Design review of an antibody Fv against a tapeworm CDGSH domain protein

The target was a ZnF_CDGSH domain-containing protein from the tapeworm family Taeniidae, possibly represented here by just one domain.

Target sequence: DECTTQCSPRPCEIIGLTIFSGVSAALGYSVYFTIKNRCFPHHINKLIKKDQEKVVDFIEIESIGRKGVYCRCWKSKKFPLCDGTHNAHNTETGDNVGPLIIEAKKNA

Starting Fv: VH: DVQLVESGGGLVQPGGSRKLSCAASGFTFSDYDMHWVRQAPEKGLEWVAYIKSKDDDEYYADTVKGRFTISRDNPKNTLFLQMTSLRSEDTAMYYCAREKESEDGYHDFMDVWGAGTTVTVSS VL: DIQLTQSPASLAVSLGQRVTISCRASESVNPNGYVMMQWYQQKPGQPPKLLIYAADNLHSGVPARFSGSGSGTDFSLNIHPVEEDDIAMYFCQQDWTFPLTFGGGTKLEIK

The two are predicted to dock like this:
């Protein structure tokens, strides 16, 4: 979010001008990567409802049933419910993300 | 290969007690939740009890609560159902079943069943 | 408790025909969009065998002539084409809430 605001025309214009100043391809690539990482930070949520200020979901206890399984990878097509996408995420990235599991206990 | 074998059934008088066993092989027993399901003669299936692999939480059908106790011995790969205060309506084939979890973690199903052991409650 | 009502209770069909078995739940079994309904087959003298989980997912090793559908309270198991090996009882089962419950069963016979 700060990177999106900070990457308004002023920072991105400066980056573009630096690249076009005739620096070597290796130097230009390095500058491009550095600027890309500063302007596009590693968001945890890359996909879900990016048109909202923050993503909040409410779940009624009655809707959980025996067990509720909720996404923690931020990539589920059924967000906030888990759809198993964390497995593909882990295979692709080497991560260890799993869902949040909520179970009804009979005599807790 | 994955196998469940029940034992301990037989004839018992009303009010009596009986302990069923289910021997598991071919998989890591301690990783799996387990069920007991019964089927009265010429009747449908009735879920009886469930025990989780972690923390050993126990859940029971209302028809058996207070009378039956599910338990497990993970080192011996054995599931148990201790039955007390038996009634004629408890006459059934008793199956143990292994619960498996789908890849998305949301769906659970009984993928492996034993052949069953019969308990007959009759005077 | 969620009651599951299967229909028909029994039926007899010719080889190669289509069979549809219905299961109606007394309450929704997928209020969050996940379906908590399984189908089991039980041949005479044998324990039940899982056919379908989550209403429409074929369990490993189950022939493609079996299929399932449905959501909310209404679910169906389809068999097409029916083969002699399909003579059995069929049960639906919900795992949305405790106690877990099964339908009353549907007996399939071949004419």
């Amino acid at each position: 979010d700060e990177c999106t605001t900070q990457c308004s025309p002023r920072p991105c214009e400066i980056i573009g001008l630096t690249i076009f100043s005739g620096v070597s391809a290796a130097l230009g690539y390095s500058v491009y990567f550095t600027i890309k990482n500063r302007c596009f930070p590693h968001h945890i949520n890359k996909l879900i409802k990016k048109d909202q200020e923050k993503v909040v979901d409410f779940i009624e206890i009655e809707s959980i049933g025996r067990k509720g399984v909720y996404c923690r990878c931020w990539k589920s097509k059924k967000f906030p419910l888990c759809d198993g996408t964390h497995n593909a995420h882990n295979t692709e990235t080497g991560d260890n993300v799993g869902p949040l599991i909520i179970e009804a206990k009979k005599n807790a | 290969d994955v196998q469940l074998v029940e034992s301990g059934g037989g004839l018992v008088q009303p009010g009596g007690s009986r302990k069923l066993s289910c021997a598991a092989s071919g998989f890591t027993f301690s990783d799996y939740d387990m069920h007991w399901v019964r089927q009265a003669p010429e009747k449908g299936l009735e879920w009886v009890a469930y025990i989780k692999s972690k923390d050993d939480d126990e859940y029971y059908a209302d028809t058996v609560k207070g009378r039956f106790t599910i338990s497990r011995d993970n080192p011996k790969n054995t599931l148990f159902l201790q039955m007390t205060s038996l009634r004629s309506e408890d006459t059934a084939m008793y199956y143990c079943a292994r619960e498996k979890e789908s890849e998305d973690g949301y769906h659970d199903f009984m993928d492996v069943w034993g052949a069953g052991t019969t308990v007959t409650v009759s005077s | 408790d969620i009651q599951l009502t299967q229909s028909p209770a029994s039926l007899a069909v010719s080889l190669g025909q289509r069979v549809t078995i219905s299961c109606r739940a007394s309450e929704s079994v997928n209020p969050n969009g996940y379906v908590m309904m399984q189908w089991y087959q039980q041949k005479p003298g044998q324990p039940p065998k899982l056919l379908i989980y989550a209403a429409d997912n074929l369990h490993s090793g189950v022939p493609a002539r079996f299929s399932g559908s449905g959501s909310g309270t209404d679910f169906s198991l389809n068999i097409h084409p029916v083969e002699e090996d399909d003579i059995a009882m069929y049960f639906c089962q919900q795992d949305w809430t405790f106690p877990l419950t099964f339908g009353g069963g549907t007996k399939l016979e071949i004419k």

With residues numbered sequentially along each chain, the target site spanned Glu62 to Tyr70, parts of Lys78 to Asn87, and parts of Pro99 to Lys106. Every structure and every statement about binding came from computation, not measurement. The starting Fv had no reliable modelled pose. Each candidate was built from, and compared with, the best design so far, the incumbent.

The first candidate changed VH Tyr59 to Phe and VH Gly105 to Asn, and predicted binding was improved. A defined pose emerged, with Phe59 in CDR-H2 against target Lys105 and Lys106, and Asn105 in CDR-H3 against target Cys82 and Asp83. An aromatic ring can suit the hydrocarbon stems of lysines, though neither mutation was tested alone. Both were kept.

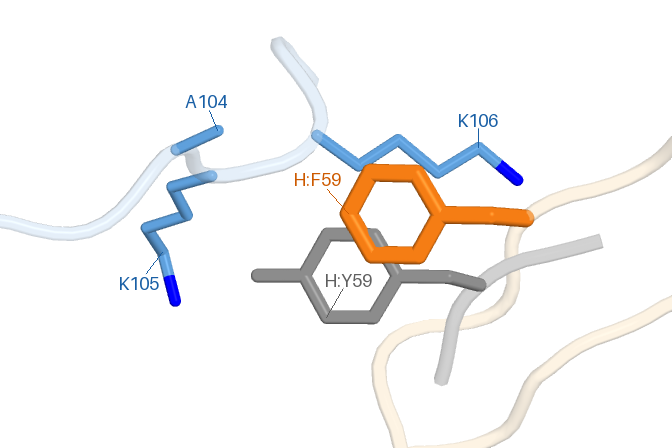
VH Tyr59 to Phe near target Ala104, Lys105 and Lys106, with the old side chain gray, the new one orange and the target blue. These views use one predicted model apiece and draw its polar contacts as dashes; the discussion ignores those that don't recur across predictions.

Combining VH Tyr50 to Leu, Phe59 to Lys and Glu99 to Arg left predicted binding essentially unchanged. Leu50 lost the hydrogen bond to target Arg66, and Lys59 only grazed the target lysines. Arg99 traded a salt bridge with target Arg66 for one with Glu103, while sitting near the positive Arg66 and Lys67. New VL contacts with Arg66 may have compensated. The incumbent stayed.

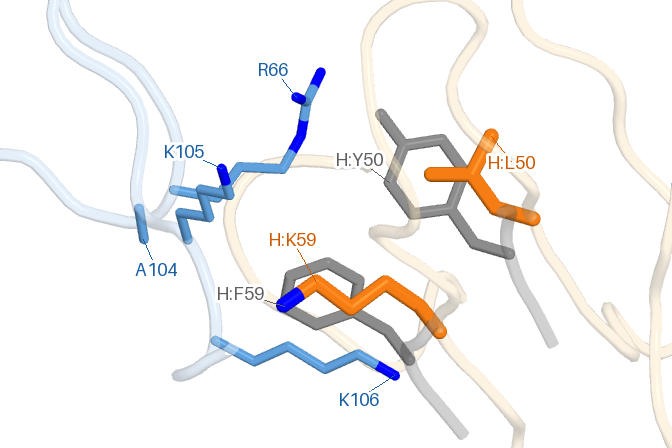
VH Phe59 to Lys and Tyr50 to Leu, with target Arg66, Ala104, Lys105 and Lys106.

VH Lys100 to Glu, VH Asn105 to Gly and VL Met36 to Tyr together gave a poorer predicted binder, which was set aside. No dependable pose remained. Of the original residues, only Asn105 had made substantial contact, so losing its packing on target Cys82 and Asp83 was a plausible cause.

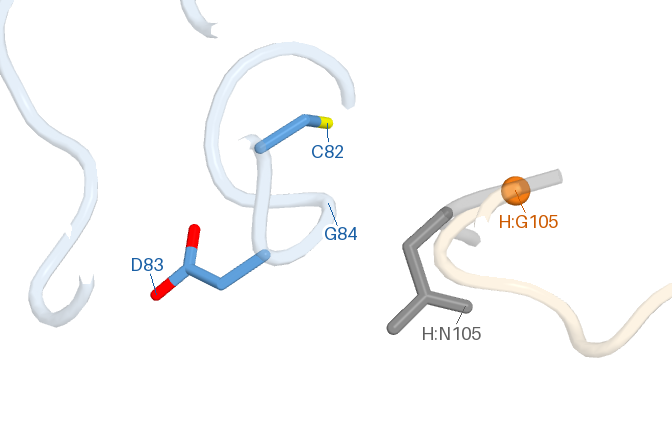
VH Asn105 to Gly near target Cys82, Asp83 and Gly84.

With VH Asp108 to Arg and VL Gly33 to Arg, predicted binding was sharply reduced and the incumbent remained. The Fv no longer docked convincingly. Asp108 in CDR-H3 had formed a salt bridge with target Lys67, so reversing its charge probably introduced repulsion. Gly33 in CDR-L1 had just brushed target Leu81, and a long side chain there may have added crowding.

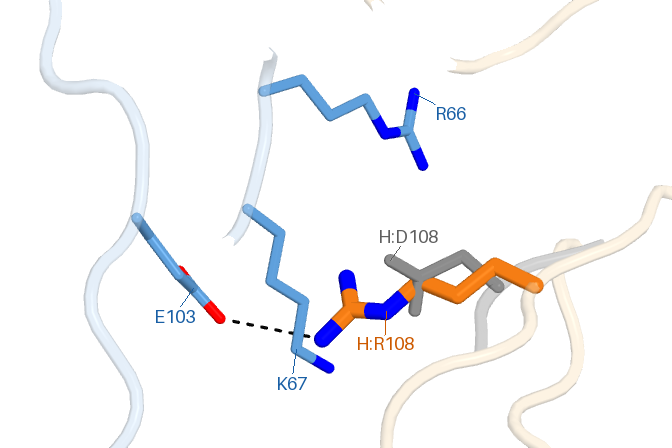
VH Asp108 to Arg near target Arg66, Lys67 and Glu103.

The pairing of VH Glu58 to Asp with VL Asp95 to Arg was predicted to be damaging and was not kept. The pose became uncertain. Glu58 had scarcely reached target Lys106, whereas Asp95 in CDR-L3 had formed a salt bridge with target Arg66. Setting one arginine against another seemed the likelier problem.

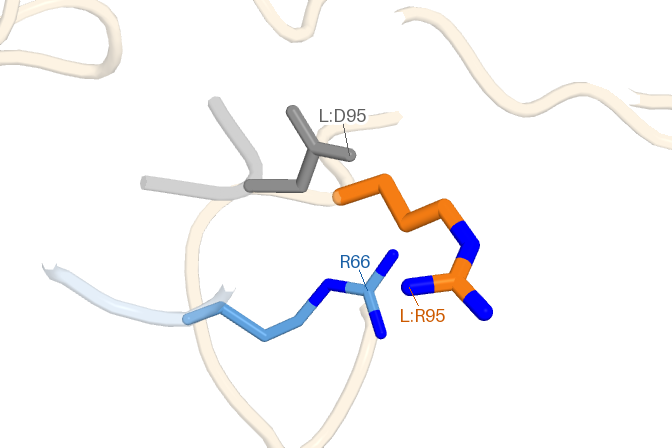
VL Asp95 to Arg beside target Arg66.

VH Asn105 to Phe with VL Gly33 to Ala was predicted to be tolerated, without displacing the incumbent. Phe105 still packed on target Asp83 but no longer on Cys82, suggesting that an amide was not essential. Ala33, like the glycine, made only glancing contact with target Leu81.

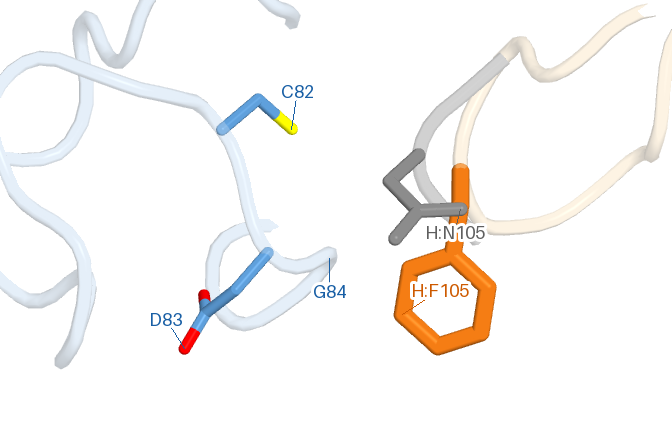
VH Asn105 to Phe near target Cys82, Asp83 and Gly84.

Changing VH Tyr50 to Lys and VH Tyr106 to Gly reduced predicted binding, and both were dropped. This candidate lacked a credible pose. Tyr106 in CDR-H3 had covered target Val69, Pro99 and Ile101 while its backbone hydrogen-bonded to Lys67, and glycine could not cover that hydrophobic patch. Lys50 may also have been repelled by target Arg66, the former hydrogen-bond partner of Tyr50.

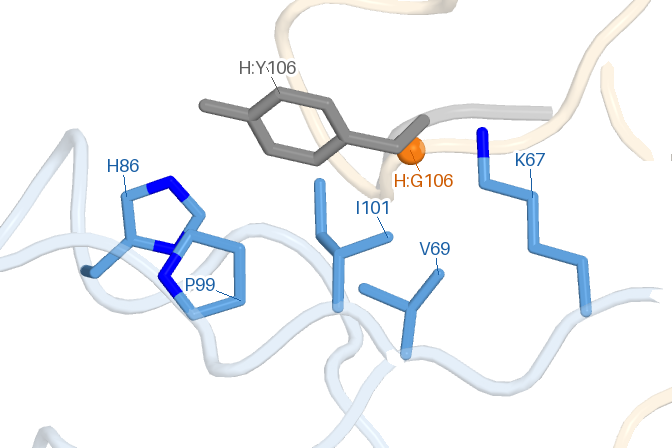
VH Tyr106 to Gly, with target Lys67, Val69, His86, Pro99 and Ile101.

Predicted binding was about the same after VH Asp104 to His and Asn105 to Met, so the incumbent held. His104 packed against and hydrogen-bonded to target Asn87, which the aspartate had only skimmed. Met105 retained target Asp83 but lost Cys82. The extra hydrogen bond brought no evident net gain.

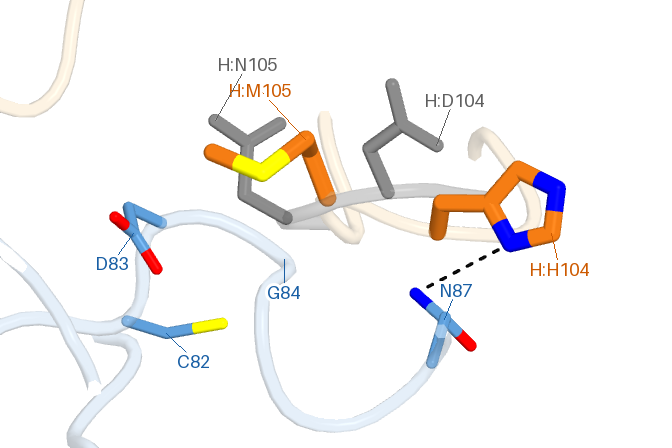
VH Asn105 to Met and Asp104 to His, with target Cys82, Asp83, Gly84 and Asn87.

VH Lys52 to Arg together with VL Trp96 to Phe produced a better predicted binder, the new incumbent. Arg52 in CDR-H2 preserved the salt bridge to target Glu103 and the hydrogen bond to the Ala104 backbone. Phe96 in CDR-L3 kept its backbone bond with target Arg66 and added Ile64 to its packing on Ser63 and Gly65, perhaps because the smaller ring fitted more closely. VH Lys54 also gained a salt bridge to target Glu103.

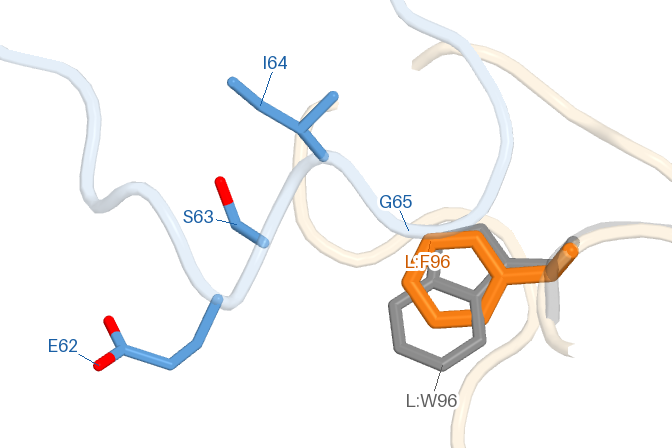
VL Trp96 to Phe near target Glu62, Ser63, Ile64 and Gly65.

A candidate carrying VH Asp33 to Asn and Asn105 to Gly was a poorer predicted binder and went no further. Asn33 lost a marginal contact with target Arg66. Gly105 gave up packing on target Cys82 and Asp83, and its backbone bonded to Lys67 while that of VH Tyr106 stopped doing so. This hinted that a side chain at VH position 105 helped hold the loop in place.

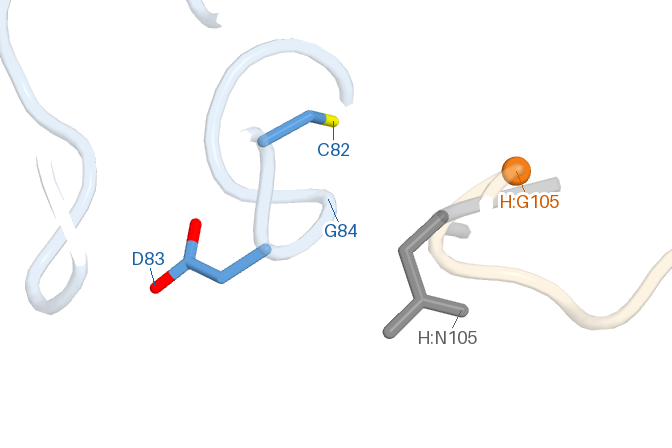
VH Asn105 to Gly, shown with target Cys82, Asp83 and Gly84.

VL Phe96 to Lys and Thr97 to Asp made little difference to predicted binding and were not adopted. Lys96 lost the packing on target Ser63 to Gly65 but kept the backbone bond with Arg66, and Asp97 hardly engaged the target. The main chain at VL position 96 may therefore have mattered more than the ring.

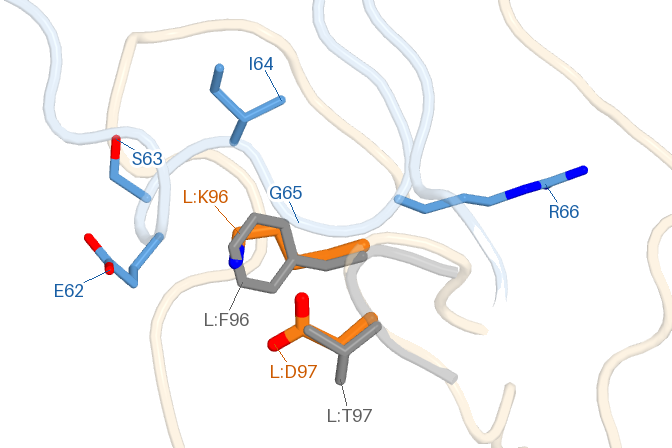
VL Phe96 to Lys and Thr97 to Asp, with target Glu62 through Arg66.

VH Asp33 to Glu plus Lys54 to Ala was predicted to be damaging, leaving the incumbent in place. Ala54 could not maintain the salt bridge with target Glu103, a likely cost. Glu33 made no consistent contact, and several other contacts with target Arg66 shifted, so the blame could not be assigned cleanly.

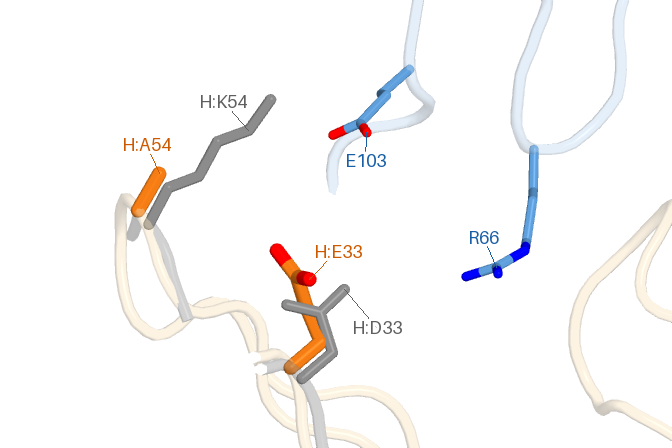
VH Lys54 to Ala and Asp33 to Glu, with target Arg66 and Glu103.

Predicted binding was reduced by the combination of VH Phe59 to Pro, VH Asn105 to Ile and VL Tyr34 to Trp, and none was retained. Trp34 in CDR-L1 added target Gly68 to its packing on Val69 and Leu81, plus a hydrogen bond to the Val69 backbone. However, Pro59 left the target lysines and Ile105 held only target Asp83. Salt bridges from VH Lys54 to target Glu103 and VH Asp108 to target Arg66 also disappeared. Proline may have distorted CDR-H2.

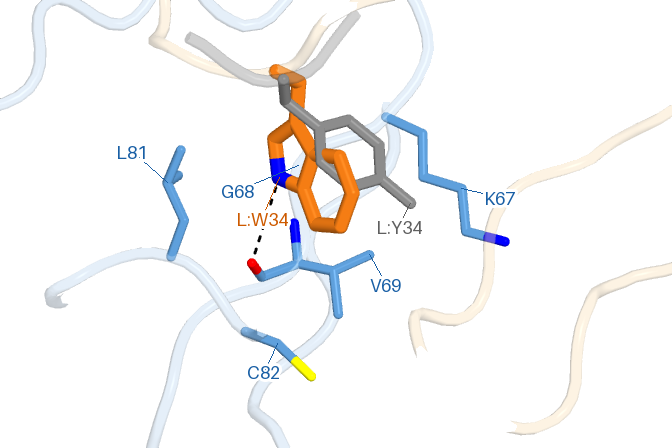
VL Tyr34 to Trp among target Lys67, Gly68, Val69, Leu81 and Cys82.

VH Glu58 to Asp, this time with VL Asn30 to Asp, was predicted to be advantageous, and both entered the incumbent. The shorter Asp58 formed a salt bridge with target Lys106, apparently placing its charge better than glutamate had. Neither residue at VL position 30 made lasting contact, though nearby Asn32 gained a hydrogen bond to target Ser63. The result strengthened the suspicion that VL Arg95 had caused the earlier loss.

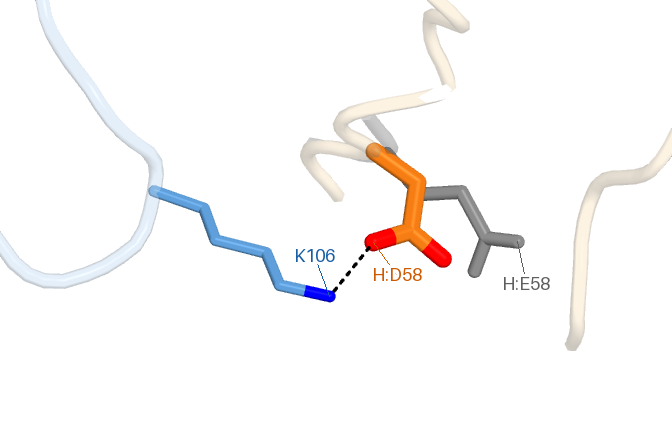
VH Glu58 to Asp beside target Lys106.

Introducing VH Asp57 to Asn, VL Pro31 to Val and VL Tyr34 to Gly gave a poorer predicted binder, which was discarded. Asn57 still packed on target Lys105 and Lys106 but lost the salt bridge to the former and the hydrogen bond to the latter's backbone. VH Asp55 lost its bridge to Lys105 too. Val31 loosened from target Ser63, and Gly34 gave up packing on target Val69 and Leu81. Both charge pairing and packing seemed to suffer.

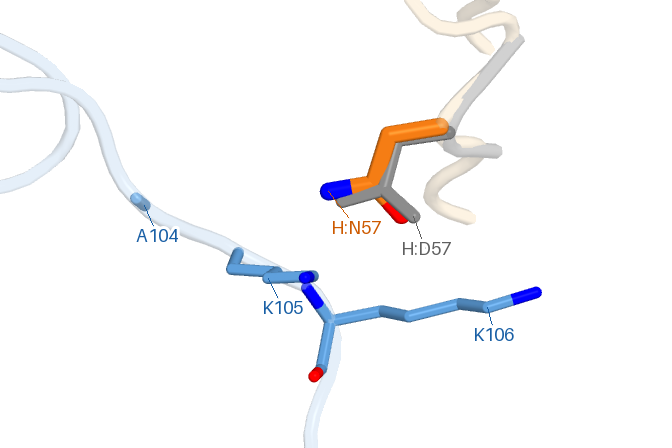
VH Asp57 to Asn near target Ala104, Lys105 and Lys106.

VH Asp108 to Gln and VL Asn32 to Thr were predicted to be tolerated, and the incumbent stood. Gln108 replaced salt bridges to target Arg66 and Lys67 with a hydrogen bond to Lys67, while still packing on Arg66. Thr32 exchanged hydrogen bonds to target Ser63 for packing. A neutral polar residue thus appeared acceptable at VH position 108, where arginine had accompanied a large predicted loss.

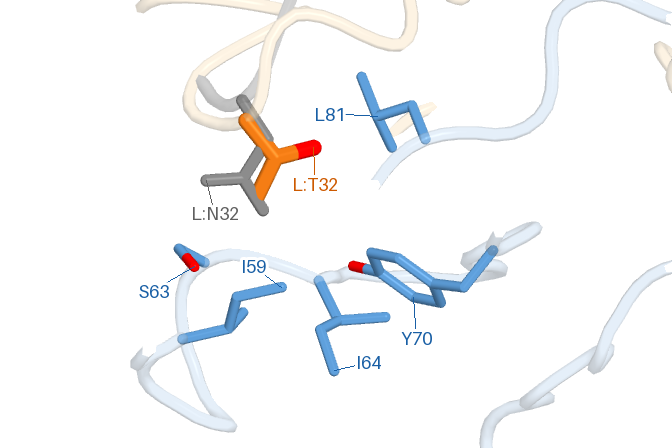
VL Asn32 to Thr, with target Ile59, Ser63, Ile64, Tyr70 and Leu81.

With VH Glu99 to Gln, VH Ser102 to Thr and VL Tyr34 to Arg, predicted binding was improved, and all three were kept. Gln99 surrendered the salt bridge to target Arg66, and Thr102, like the serine, had no stable contact. Arg34 preserved packing on target Val69 and Leu81, presumably through its long stem, despite lying near the positive Lys67. VL Asp95 gained packing and a backbone hydrogen bond with target Arg66, while VH Tyr50 lost its bond there. These contacts did not clearly explain the gain.

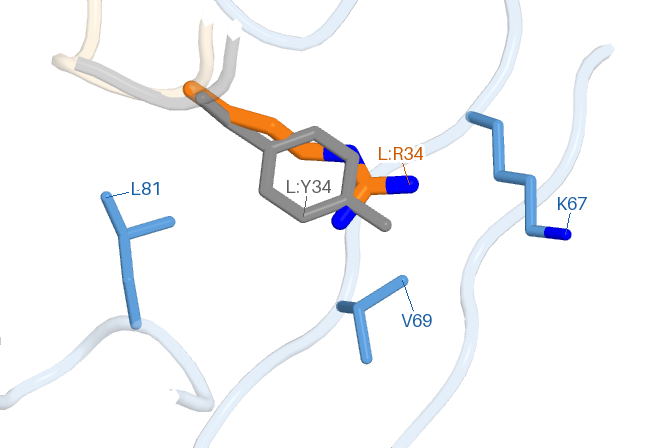
VL Tyr34 to Arg near target Lys67, Val69 and Leu81.

That candidate was the best overall, a far better predicted binder than the start, with a confidently modelled interface.

Final Fv: VH: DVQLVESGGGLVQPGGSRKLSCAASGFTFSDYDMHWVRQAPEKGLEWVAYIRSKDDDDFYADTVKGRFTISRDNPKNTLFLQMTSLRSEDTAMYYCARQKETEDNYHDFMDVWGAGTTVTVSS VL: DIQLTQSPASLAVSLGQRVTISCRASESVDPNGRVMMQWYQQKPGQPPKLLIYAADNLHSGVPARFSGSGSGTDFSLNIHPVEEDDIAMYFCQQDFTFPLTFGGGTKLEIK

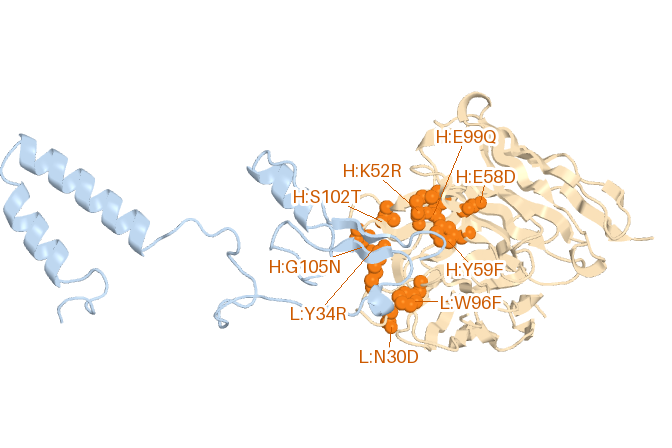
The final complex, with the target pale blue, the Fv pale orange and side chains differing from the start as orange spheres.

The predictions favored acidic partners for the target's basic residues: VL Asp95 for Arg66, VH Glu101 and Asp108 for Lys67, and VH Asp55, Asp57 and Asp58 for Lys105 and Lys106. Target Glu103 suited the basic VH Arg52 and Lys54. Not every salt bridge was needed, since glutamine served at VH positions 99 and 108.

For packing, they favored an aromatic VH Tyr106 over target Val69, Pro99 and Ile101, a sizeable side chain at VL position 34 against Val69 and Leu81, and a side chain such as asparagine at VH position 105 against Asp83. Phenylalanine fitted at VH position 59 and VL position 96, although lysine was tolerated at both. Because mutations always came in groups, individual effects remained inferences. The predictions argued against arginine at VL position 95 or VH position 108, against removing the charge of VH Lys54 or Asp57, and against proline at VH position 59 or glycine at VH positions 105 and 106 and VL position 34.